# Substitutions in an antibody Fv directed at RecQ helicase

The target is the bacterial ATP-dependent DNA helicase RecQ.

Target sequence: MYSRLRERRRELAEQEAVPVYAVCTNEQLAEMAKRRVSTPGGLQEIEGFGEAKAAKYAAGLLEVLGASGASNEAGG

Starting Fv, with each chain numbered sequentially: VH: QVQLQQWGAGLLKPSETLSLTCGVYGESISSSSWSWVRQPPGKRLEWIGEINSNGDTYYHPSLKSRVTISLDMSKNQFSLNLTSVTAADTAVYFCARARLRRGESNAPWGQGTLVTVSS VL: DIQMTQSPSFVSASVGDRVTITCRASQGVDKYLAWYQQKPGKAPKLVIYAASKLQSGVPSRFSGSGSGTEFTLTISSLQPEDFATYYCQHSYESVSFGQGTKLEIK

Backbone model:
């Protein structure tokens, strides 16, 4: 969910004391949700979100992307 | 105490590239982030963008296709290039030290450079 | 984009008056809000950052408050040097400024 990703971006930005746009842009965040990114490698395929940002922020972003309802859980 | 001084050509024709430089004194440019802000005559301040010590840039979406902000570590300077200027780009341009890690705001600022794009 | 709206656009006040200027954001910006003072022909000067923190070298008669979408700048007792235009600025999802409040002597 995009709104949960915006909240997580805020939290990550606060931890580093940087503006939220320094974590990722709104366009990048929307693309993460649209593609339903699930891996650190998938995050790095987003234009402008490279290895350095993934090293800092991937775990926090993927926690929301994996927990959100962007994909259905299937029992098997 | 940090001081910023800026320079560059102040009169341009349409389609030219605006190029301004900001010299940083009293601090290494690697210790902070640095920004450009402009103010059209009689109008509000407009953020152009900023660059951090790693070279990461952040641009206002309306300008990102035309703007480049760069660091020159050897001269302790940073610069602004804005391509394909029009009369709408006429403004006073300011450089400033951006806040690094605390969500703080710009201080100090350069003295400003009036850039006029002839119609 | 987050729109920043200041009110009033214009204040006429006397030395010694208390003045309050407000800034409203169209979406929450937490405490990522600053206030600048600008005099004609000069660069802006940072007065308040992080919504309520006073910048070094700024007189204590200036104070800021608010969070989220509603913010105020207060000058408790105007001095002659305080007549200027004041801008709020958010730095949340991008950076943008309010339209300004011109504070004049009357």
């Amino acid at each position: 969910m995009y709104s949960r990703l915006r909240e997580r971006r805020r939290e990550l930005a606060e931890q580093e004391a940087v503006p939220v746009y320094a974590v990722c842009t709104n366009e990048q965040l929307a693309e993460m949700a649209k593609r339903r990114v699930s891996t650190p490698g998938g995050l790095q395929e987003i234009e402008g979100f490279g290895e350095a940002k993934a090293a800092k922020y991937a775990a926090g972003l993927l926690e929301v992307l994996g927990a959100s309802g962007a994909s259905n859980e299937a029992g098997g | 105490q940090v001081q910023l001084q800026q320079w560059g050509a102040g009169l341009l024709k349409p389609s030219e590239t605006l190029s301004l430089t900001c010299g940083v004194y009293g601090e290494s440019i690697s210790s902070s982030s640095w920004s450009w802000v402009r103010q059209p005559p009689g109008k509000r301040l407009e953020w152009i963008g900023e660059i951090n010590s790693n070279g990461d840039t952040y641009y206002h979406p309306s300008l990102k296709s035309r703007v480049t902000i760069s660091l020159d570590m050897s001269k302790n300077q940073f610069s602004l290039n804005l391509t394909s200027v029009t009369a709408a780009d006429t403004a006073v341009y300011f450089c400033a030290r951006a806040r690094l890690r605390r969500g703080e705001s710009n201080a100090p600022w350069g003295q400003g450079t009036l850039v006029t794009v002839s119609s | 984009d987050i729109q920043m709206t200041q009110s009033p656009s214009f204040v006429s006040a006397s030395v010694g008056d208390r003045v309050t200027i407000t800034c409203r954001a169209s979406q929450g910006v937490d405490k990522y809000l600053a206030w600048y003072q600008q005099k004609p022909g000069k660069a802006p000067k940072l007065v308040i950052y992080a919504a309520s923190k006073l910048q070094s070298g700024v007189p204590s008669r200036f104070s800021g408050s608010g969070s989220g979408t509603e913010f105020t700048l207060t000058i408790s007792s105007l001095q002659p040097e305080d007549f200027a235009t004041y801008y709020c600025q958010h730095s949340y999802e991008s950076v943008s400024f309010g339209q300004g409040t011109k504070l004049e002597i009357k």

All structures and effects on binding described here are computed, not measured.

1. The first variant carries light Tyr32Phe in CDR-L1. The starting design has no reliable placement on the target, so the tyrosine has no assignable contacts. The predicted effect on binding is negligible, and the starting design is kept. The placement remains uncertain, so this says little about the missing hydroxyl.

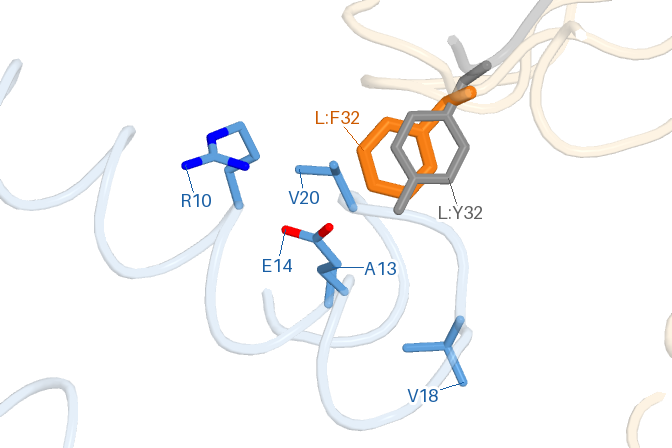
Light Tyr32Phe, with the old side chain in gray, the new one in orange, and target Arg10, Ala13, Glu14, Val18 and Val20 in blue. In every panel, a dashed line is a polar contact in that particular model; the text counts only contacts that most of the models share.

2. Light Lys31Asn replaces the neighboring lysine, also without assignable contacts, with a neutral amide. The variant is expected to bind about as tightly as the starting design and is not adopted. Removing this charge brings no defined interface into view.

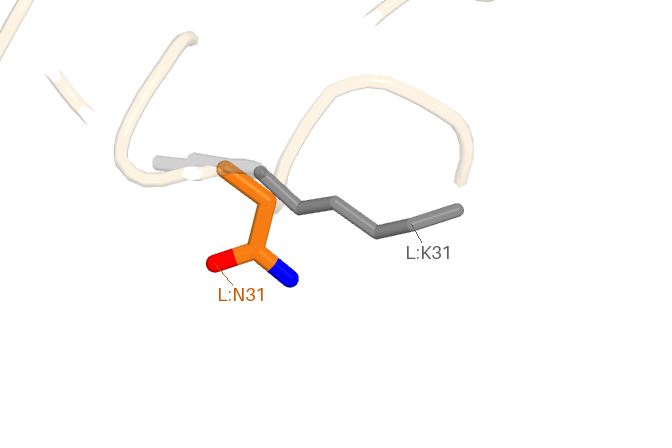
Light Lys31Asn, with no target residue close enough to be drawn.

3. Heavy Leu100Met in CDR-H3 is combined with light Asp30Thr and Tyr32Leu in CDR-L1, all at positions with undefined partners. Modeling suggests that the set loosens binding, so the starting design stands. With neither Fv placed reliably, contacts cannot explain the loss.

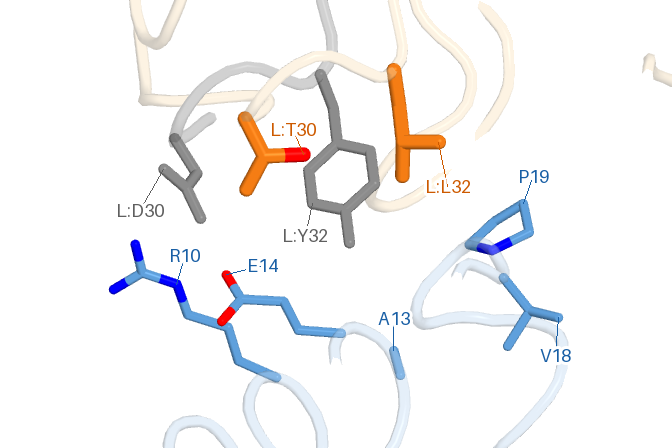
Light Tyr32Leu and Asp30Thr, with target Arg10, Ala13, Glu14, Val18 and Pro19.

4. Heavy Glu104Leu exchanges a CDR-H3 carboxylate, again without known contacts, for a hydrophobic side chain. This variant is predicted to bind more tightly and becomes the best design so far. The Fv now takes up a defined position, with Leu104 just grazing target Pro19 and Tyr21. Such light contact hardly explains the gain, which may owe something to removing a charge beside these largely nonpolar rings.

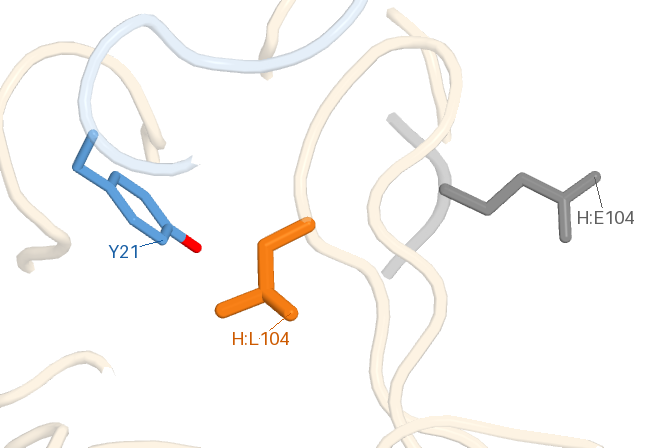
Heavy Glu104Leu near target Tyr21, with the old binder laid onto the new pose.

5. Heavy Glu50Leu makes the same exchange in CDR-H2, where the glutamate lies against target Tyr21 and hydrogen-bonds to it. The substitution greatly impairs predicted binding and is discarded. The defined placement is lost as well. Leucine cannot hydrogen-bond, which suggests that target Tyr21 needs a polar partner on this side.

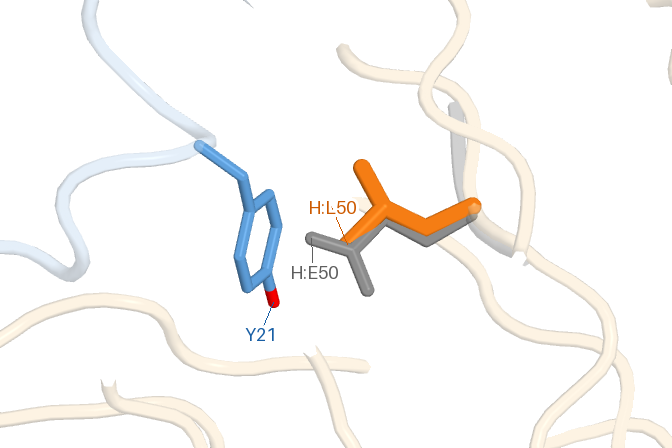
Heavy Glu50Leu near target Tyr21, with the variant laid onto the earlier pose.

6. Heavy Asn54His alters a CDR-H2 residue that only brushes target Ala52. Computed binding is comparable to that of the best design so far, and asparagine stays. The histidine finds no lasting contact, consistent with a peripheral position that contributes little.

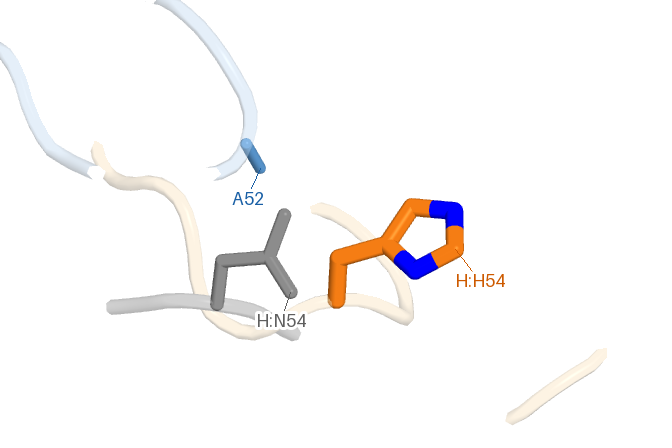
Heavy Asn54His, with target Ala52.

7. This variant combines heavy Tyr58Leu, heavy Leu104Met and light Tyr92Lys. Heavy Tyr58, in CDR-H2, rests against target Tyr21, Ala22 and Lys53 and hydrogen-bonds to the Ala22 backbone, while heavy Leu104 skims target Pro19 and Tyr21. Light Tyr92, in CDR-L3, covers target Val20 and forms backbone-to-backbone hydrogen bonds with Val20 and Tyr21. The variant is expected to bind far less tightly and is dropped. It has no dependable placement. Losing two aromatic rings from the interface is a plausible cause, although the three effects cannot be separated.

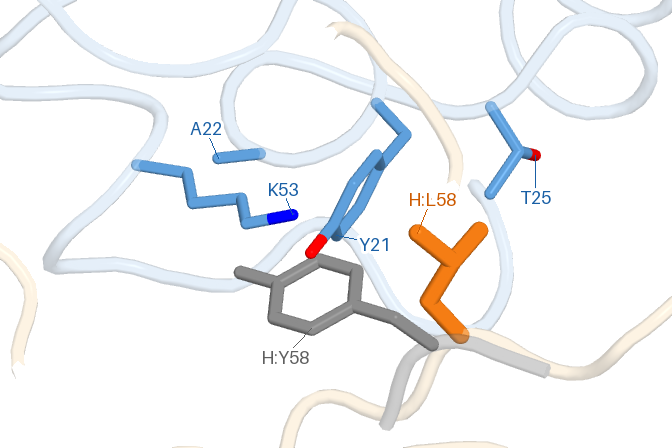
Heavy Tyr58Leu laid onto the earlier pose, with target Tyr21, Ala22, Thr25 and Lys53.

8. Heavy Leu104Ile puts an isomer in place of the leucine that lightly touches target Pro19 and Tyr21. The model suggests looser binding, so leucine is retained. The orientation of the Fv becomes uncertain again. Hydrophobicity alone seems insufficient here, and the branch at isoleucine's β-carbon may suit the loop's conformation less well.

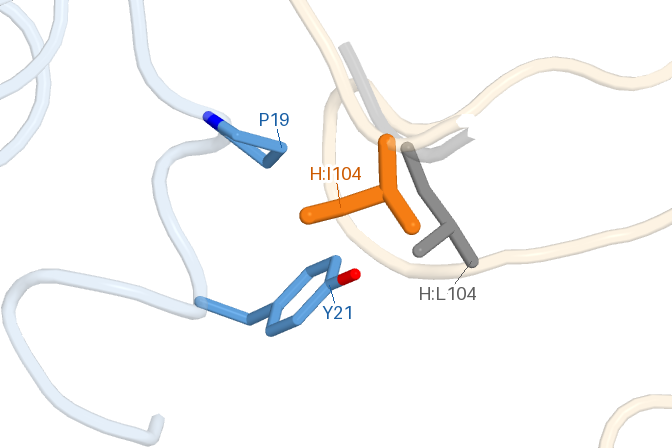
Heavy Leu104Ile laid onto the earlier pose, with target Pro19 and Tyr21.

9. Light Tyr92Arg replaces the tyrosine that lies on target Val20 and pairs with the backbone of Val20 and Tyr21. Taken alone, it is predicted to weaken binding greatly and is rejected. No reliable complex remains. Arginine can make the same backbone bonds, so the side chain is the likely problem: it gives up the ring and brings positive charge near target Arg10. The lysine in variant 7 would share both drawbacks.

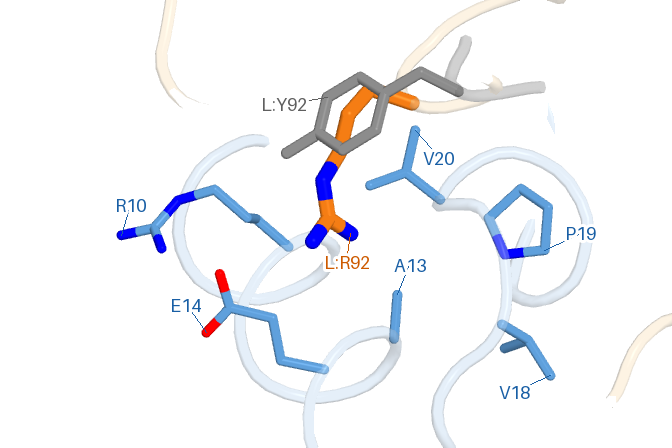
Light Tyr92Arg, with target Arg10, Ala13, Glu14, Val18, Pro19 and Val20.

10. Heavy Arg102Tyr is made together with light Tyr32Trp and Glu93Pro. Heavy Arg102, in CDR-H3, shares a backbone hydrogen bond with target Ala17. Light Tyr32 sits against target Val18 and Pro19 and hydrogen-bonds to the Val18 backbone, while light Glu93, in CDR-L3, forms salt bridges with target Arg6 and Arg9 and touches Val20. The combination severely impairs computed binding and is not kept. Its contacts cannot be assigned. Proline removes the carboxylate and may distort CDR-L3, and tryptophan may crowd its site, but no single cause is isolated.

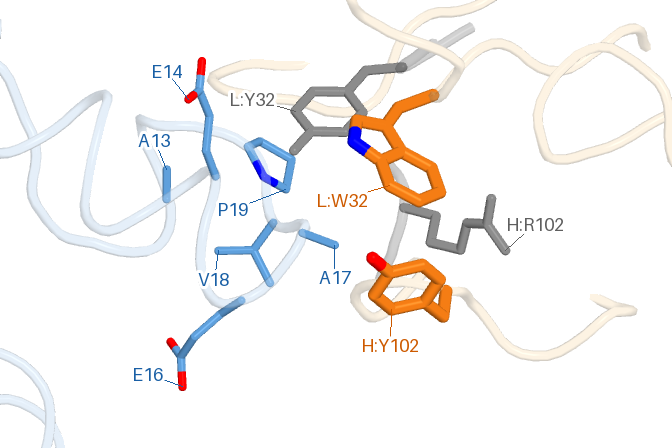
Light Tyr32Trp and heavy Arg102Tyr laid onto the earlier pose, with target residues including Ala17, Val18 and Pro19.

11. Heavy Asp56Glu and Leu100His are combined with light Ser94Thr. Heavy Asp56, in CDR-H2, contacts target Lys53, heavy Leu100 nestles against target Pro19 and Tyr21, and light Ser94, in CDR-L3, just reaches Tyr21. Predicted binding is reduced relative to the best design so far, which is retained. The variant has no settled position. A polar imidazole may fit the leucine's site poorly, though either conservative substitution could also contribute.

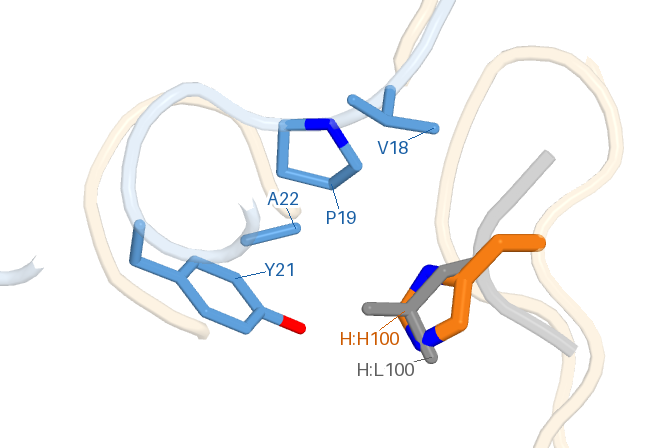
Heavy Leu100His laid onto the earlier pose, with target Val18, Pro19, Tyr21 and Ala22.

12. Light Glu93Asn puts a shorter, neutral side chain in place of the glutamate that pairs with target Arg6 and Arg9 and touches Val20. The Fv is expected to bind less tightly, so glutamate stays. The model no longer places it with confidence. An amide cannot form salt bridges, which points to charge complementarity as the likely value of this position.

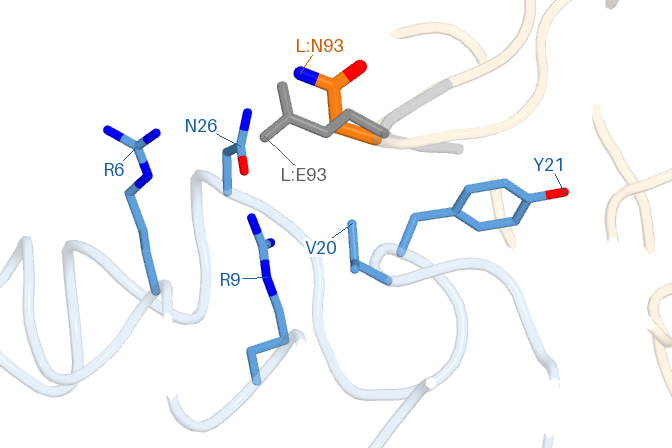
Light Glu93Asn, with target Arg6, Arg9, Val20, Tyr21 and Asn26.

13. This variant carries heavy Glu50Asp, heavy Leu100Arg and light Tyr32Phe. The original residues supply, respectively, a hydrogen bond to target Tyr21, packing against Pro19 and Tyr21, and contact with Val18 and Pro19 that includes a hydrogen bond. Modeling suggests much looser binding, and the set is discarded. No clear interface survives. A shortened carboxylate, a charge at a nonpolar site and a missing hydroxyl could each matter. The neutral result for Tyr32Phe in variant 1 does not clear it, because that design had no defined interface to lose.

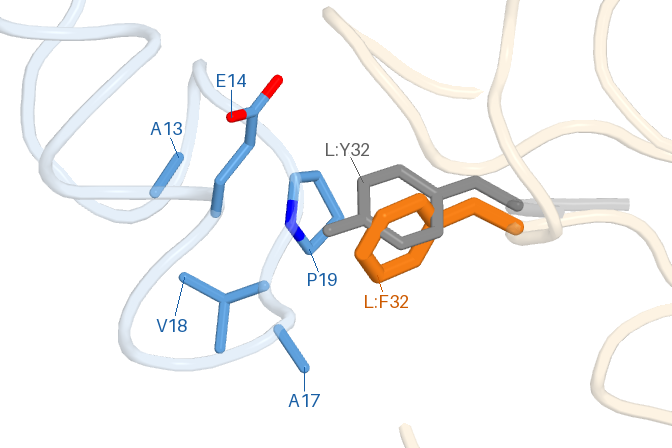
Light Tyr32Phe laid onto the earlier pose, with target Ala13, Glu14, Ala17, Val18 and Pro19.

14. Light Tyr92Trp enlarges the ring of the residue that covers target Val20 and bonds to the backbone of Val20 and Tyr21. On its own, it is predicted to tighten binding greatly, and the variant, which retains heavy Leu104, becomes the best design so far. Tryptophan preserves those contacts and also lies against target Arg10. Its broad indole probably suits the arginine, whereas the lysine and arginine tried here would tend to repel it. A close approach between the like charges of light Asp30 and target Glu14 also disappears, which may help.

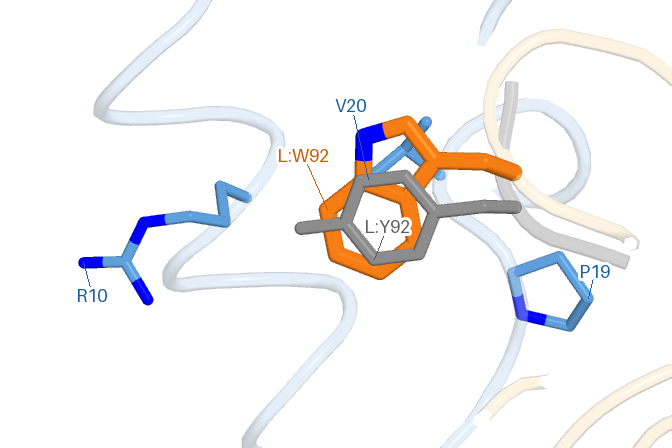
Light Tyr92Trp, with target Arg10, Pro19 and Val20.

15. Light Tyr32Glu replaces the tyrosine that rests on target Val18 and Pro19 and hydrogen-bonds to the Val18 backbone. The substitution sharply impairs predicted binding and is rejected. The Fv loses its defined placement, probably because a carboxylate is costly to bury against valine and proline and lacks the ring's packing surface.

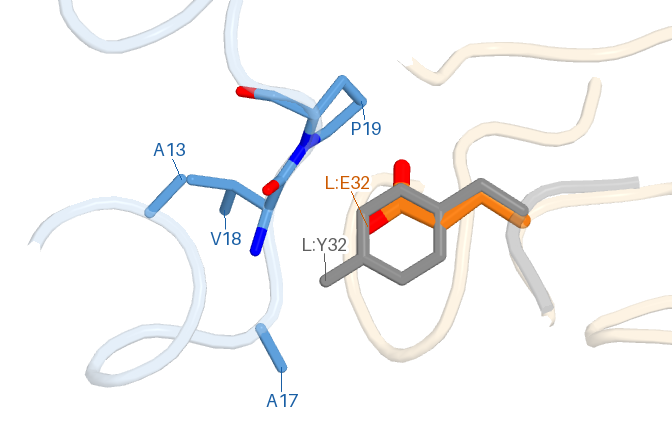
Light Tyr32Glu laid onto the earlier pose, with target Ala13, Ala17, Val18 and Pro19.

16. Heavy Leu100Lys changes a residue that now contacts target Pro19. Computed binding falls far below that of the best design so far, and leucine is kept. The variant cannot be placed reliably. This single substitution suggests that the site needs a nonpolar side chain, in keeping with the combined variants that put histidine or arginine here.

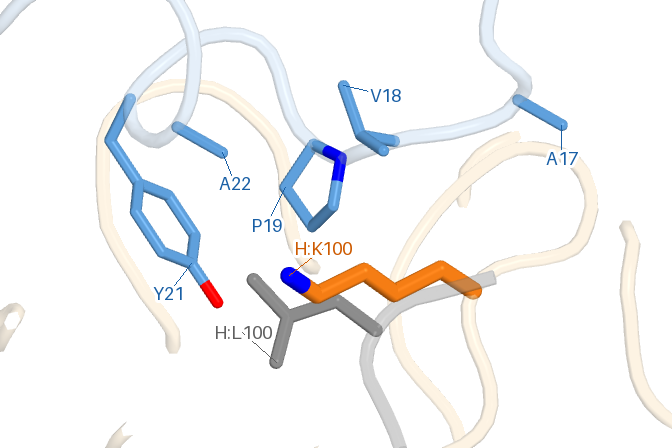
Heavy Leu100Lys, with target Ala17, Val18, Pro19, Tyr21 and Ala22.

17. Heavy Gly55Arg, Arg101Lys and Arg102Tyr are made together. Gly55, in CDR-H2, has no persistent contact. In CDR-H3, Arg101 touches target Ala17 and hydrogen-bonds to the backbone of target Glu16, while Arg102 pairs with Ala17 backbone to backbone. The variant is expected to bind more tightly, and all three substitutions are carried forward. Arg55 has no steady partner, and Lys101 keeps the Ala17 contact but loses the Glu16 bond. Tyr102 retains the backbone bond and adds packing against Ala17. That packing may explain the gain, but it is not isolated, and the same substitution was part of the much weaker prediction for variant 10.

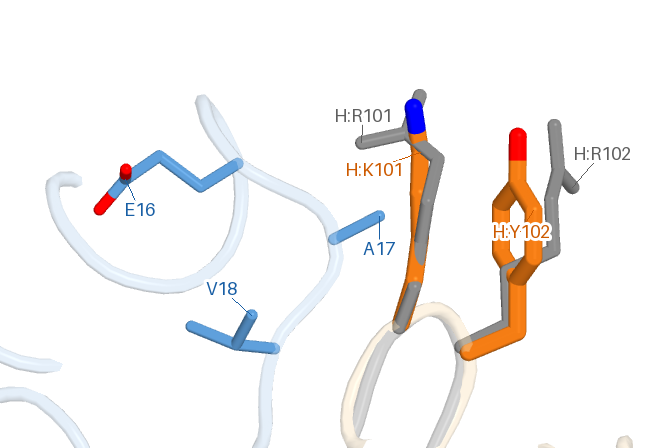
Heavy Arg101Lys and Arg102Tyr, with target Glu16, Ala17 and Val18.

The best design overall is variant 17, which carries heavy Gly55Arg, Arg101Lys, Arg102Tyr and Glu104Leu with light Tyr92Trp. It is predicted to bind far better than the starting design, with moderate confidence in the modeled interface.

Final sequence: VH: QVQLQQWGAGLLKPSETLSLTCGVYGESISSSSWSWVRQPPGKRLEWIGEINSNRDTYYHPSLKSRVTISLDMSKNQFSLNLTSVTAADTAVYFCARARLKYGLSNAPWGQGTLVTVSS VL: DIQMTQSPSFVSASVGDRVTITCRASQGVDKYLAWYQQKPGKAPKLVIYAASKLQSGVPSRFSGSGSGTEFTLTISSLQPEDFATYYCQHSWESVSFGQGTKLEIK

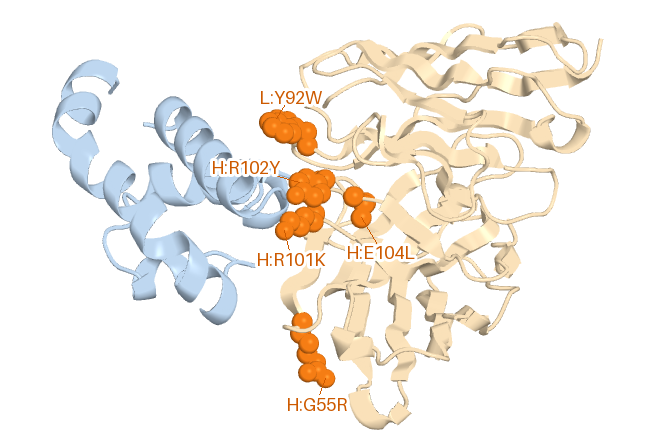
The final complex, with the target in pale blue, the binder in pale orange, and side chains that differ from the start as orange spheres.

The predictions favor a binder that surrounds the target segment from Ala17 to Ala22. On the light chain, they favor an aromatic residue at 92, preferably tryptophan, which reaches target Arg10 and Val20 while its backbone pairs with Val20 and Tyr21. They also favor glutamate at 93, facing target Arg6, Arg9 and Asn26, and tyrosine at 32, against target Val18 and Pro19.

On the heavy chain, they favor glutamate at 50 to hydrogen-bond with target Tyr21, whose ring is also flanked by heavy Trp47, heavy Tyr58 and light Val95. Leucine is preferred at heavy 100, against target Pro19, and at heavy 104, where even isoleucine falls short. Support for tyrosine at heavy 58 and 102 comes only from contacts and combined substitutions, while heavy 54 appears tolerant.

The changes to avoid, according to the predictions, are those that put a charge at the packing positions heavy 100, light 32 or light 92, and those that remove the carboxylate from heavy 50 or light 93.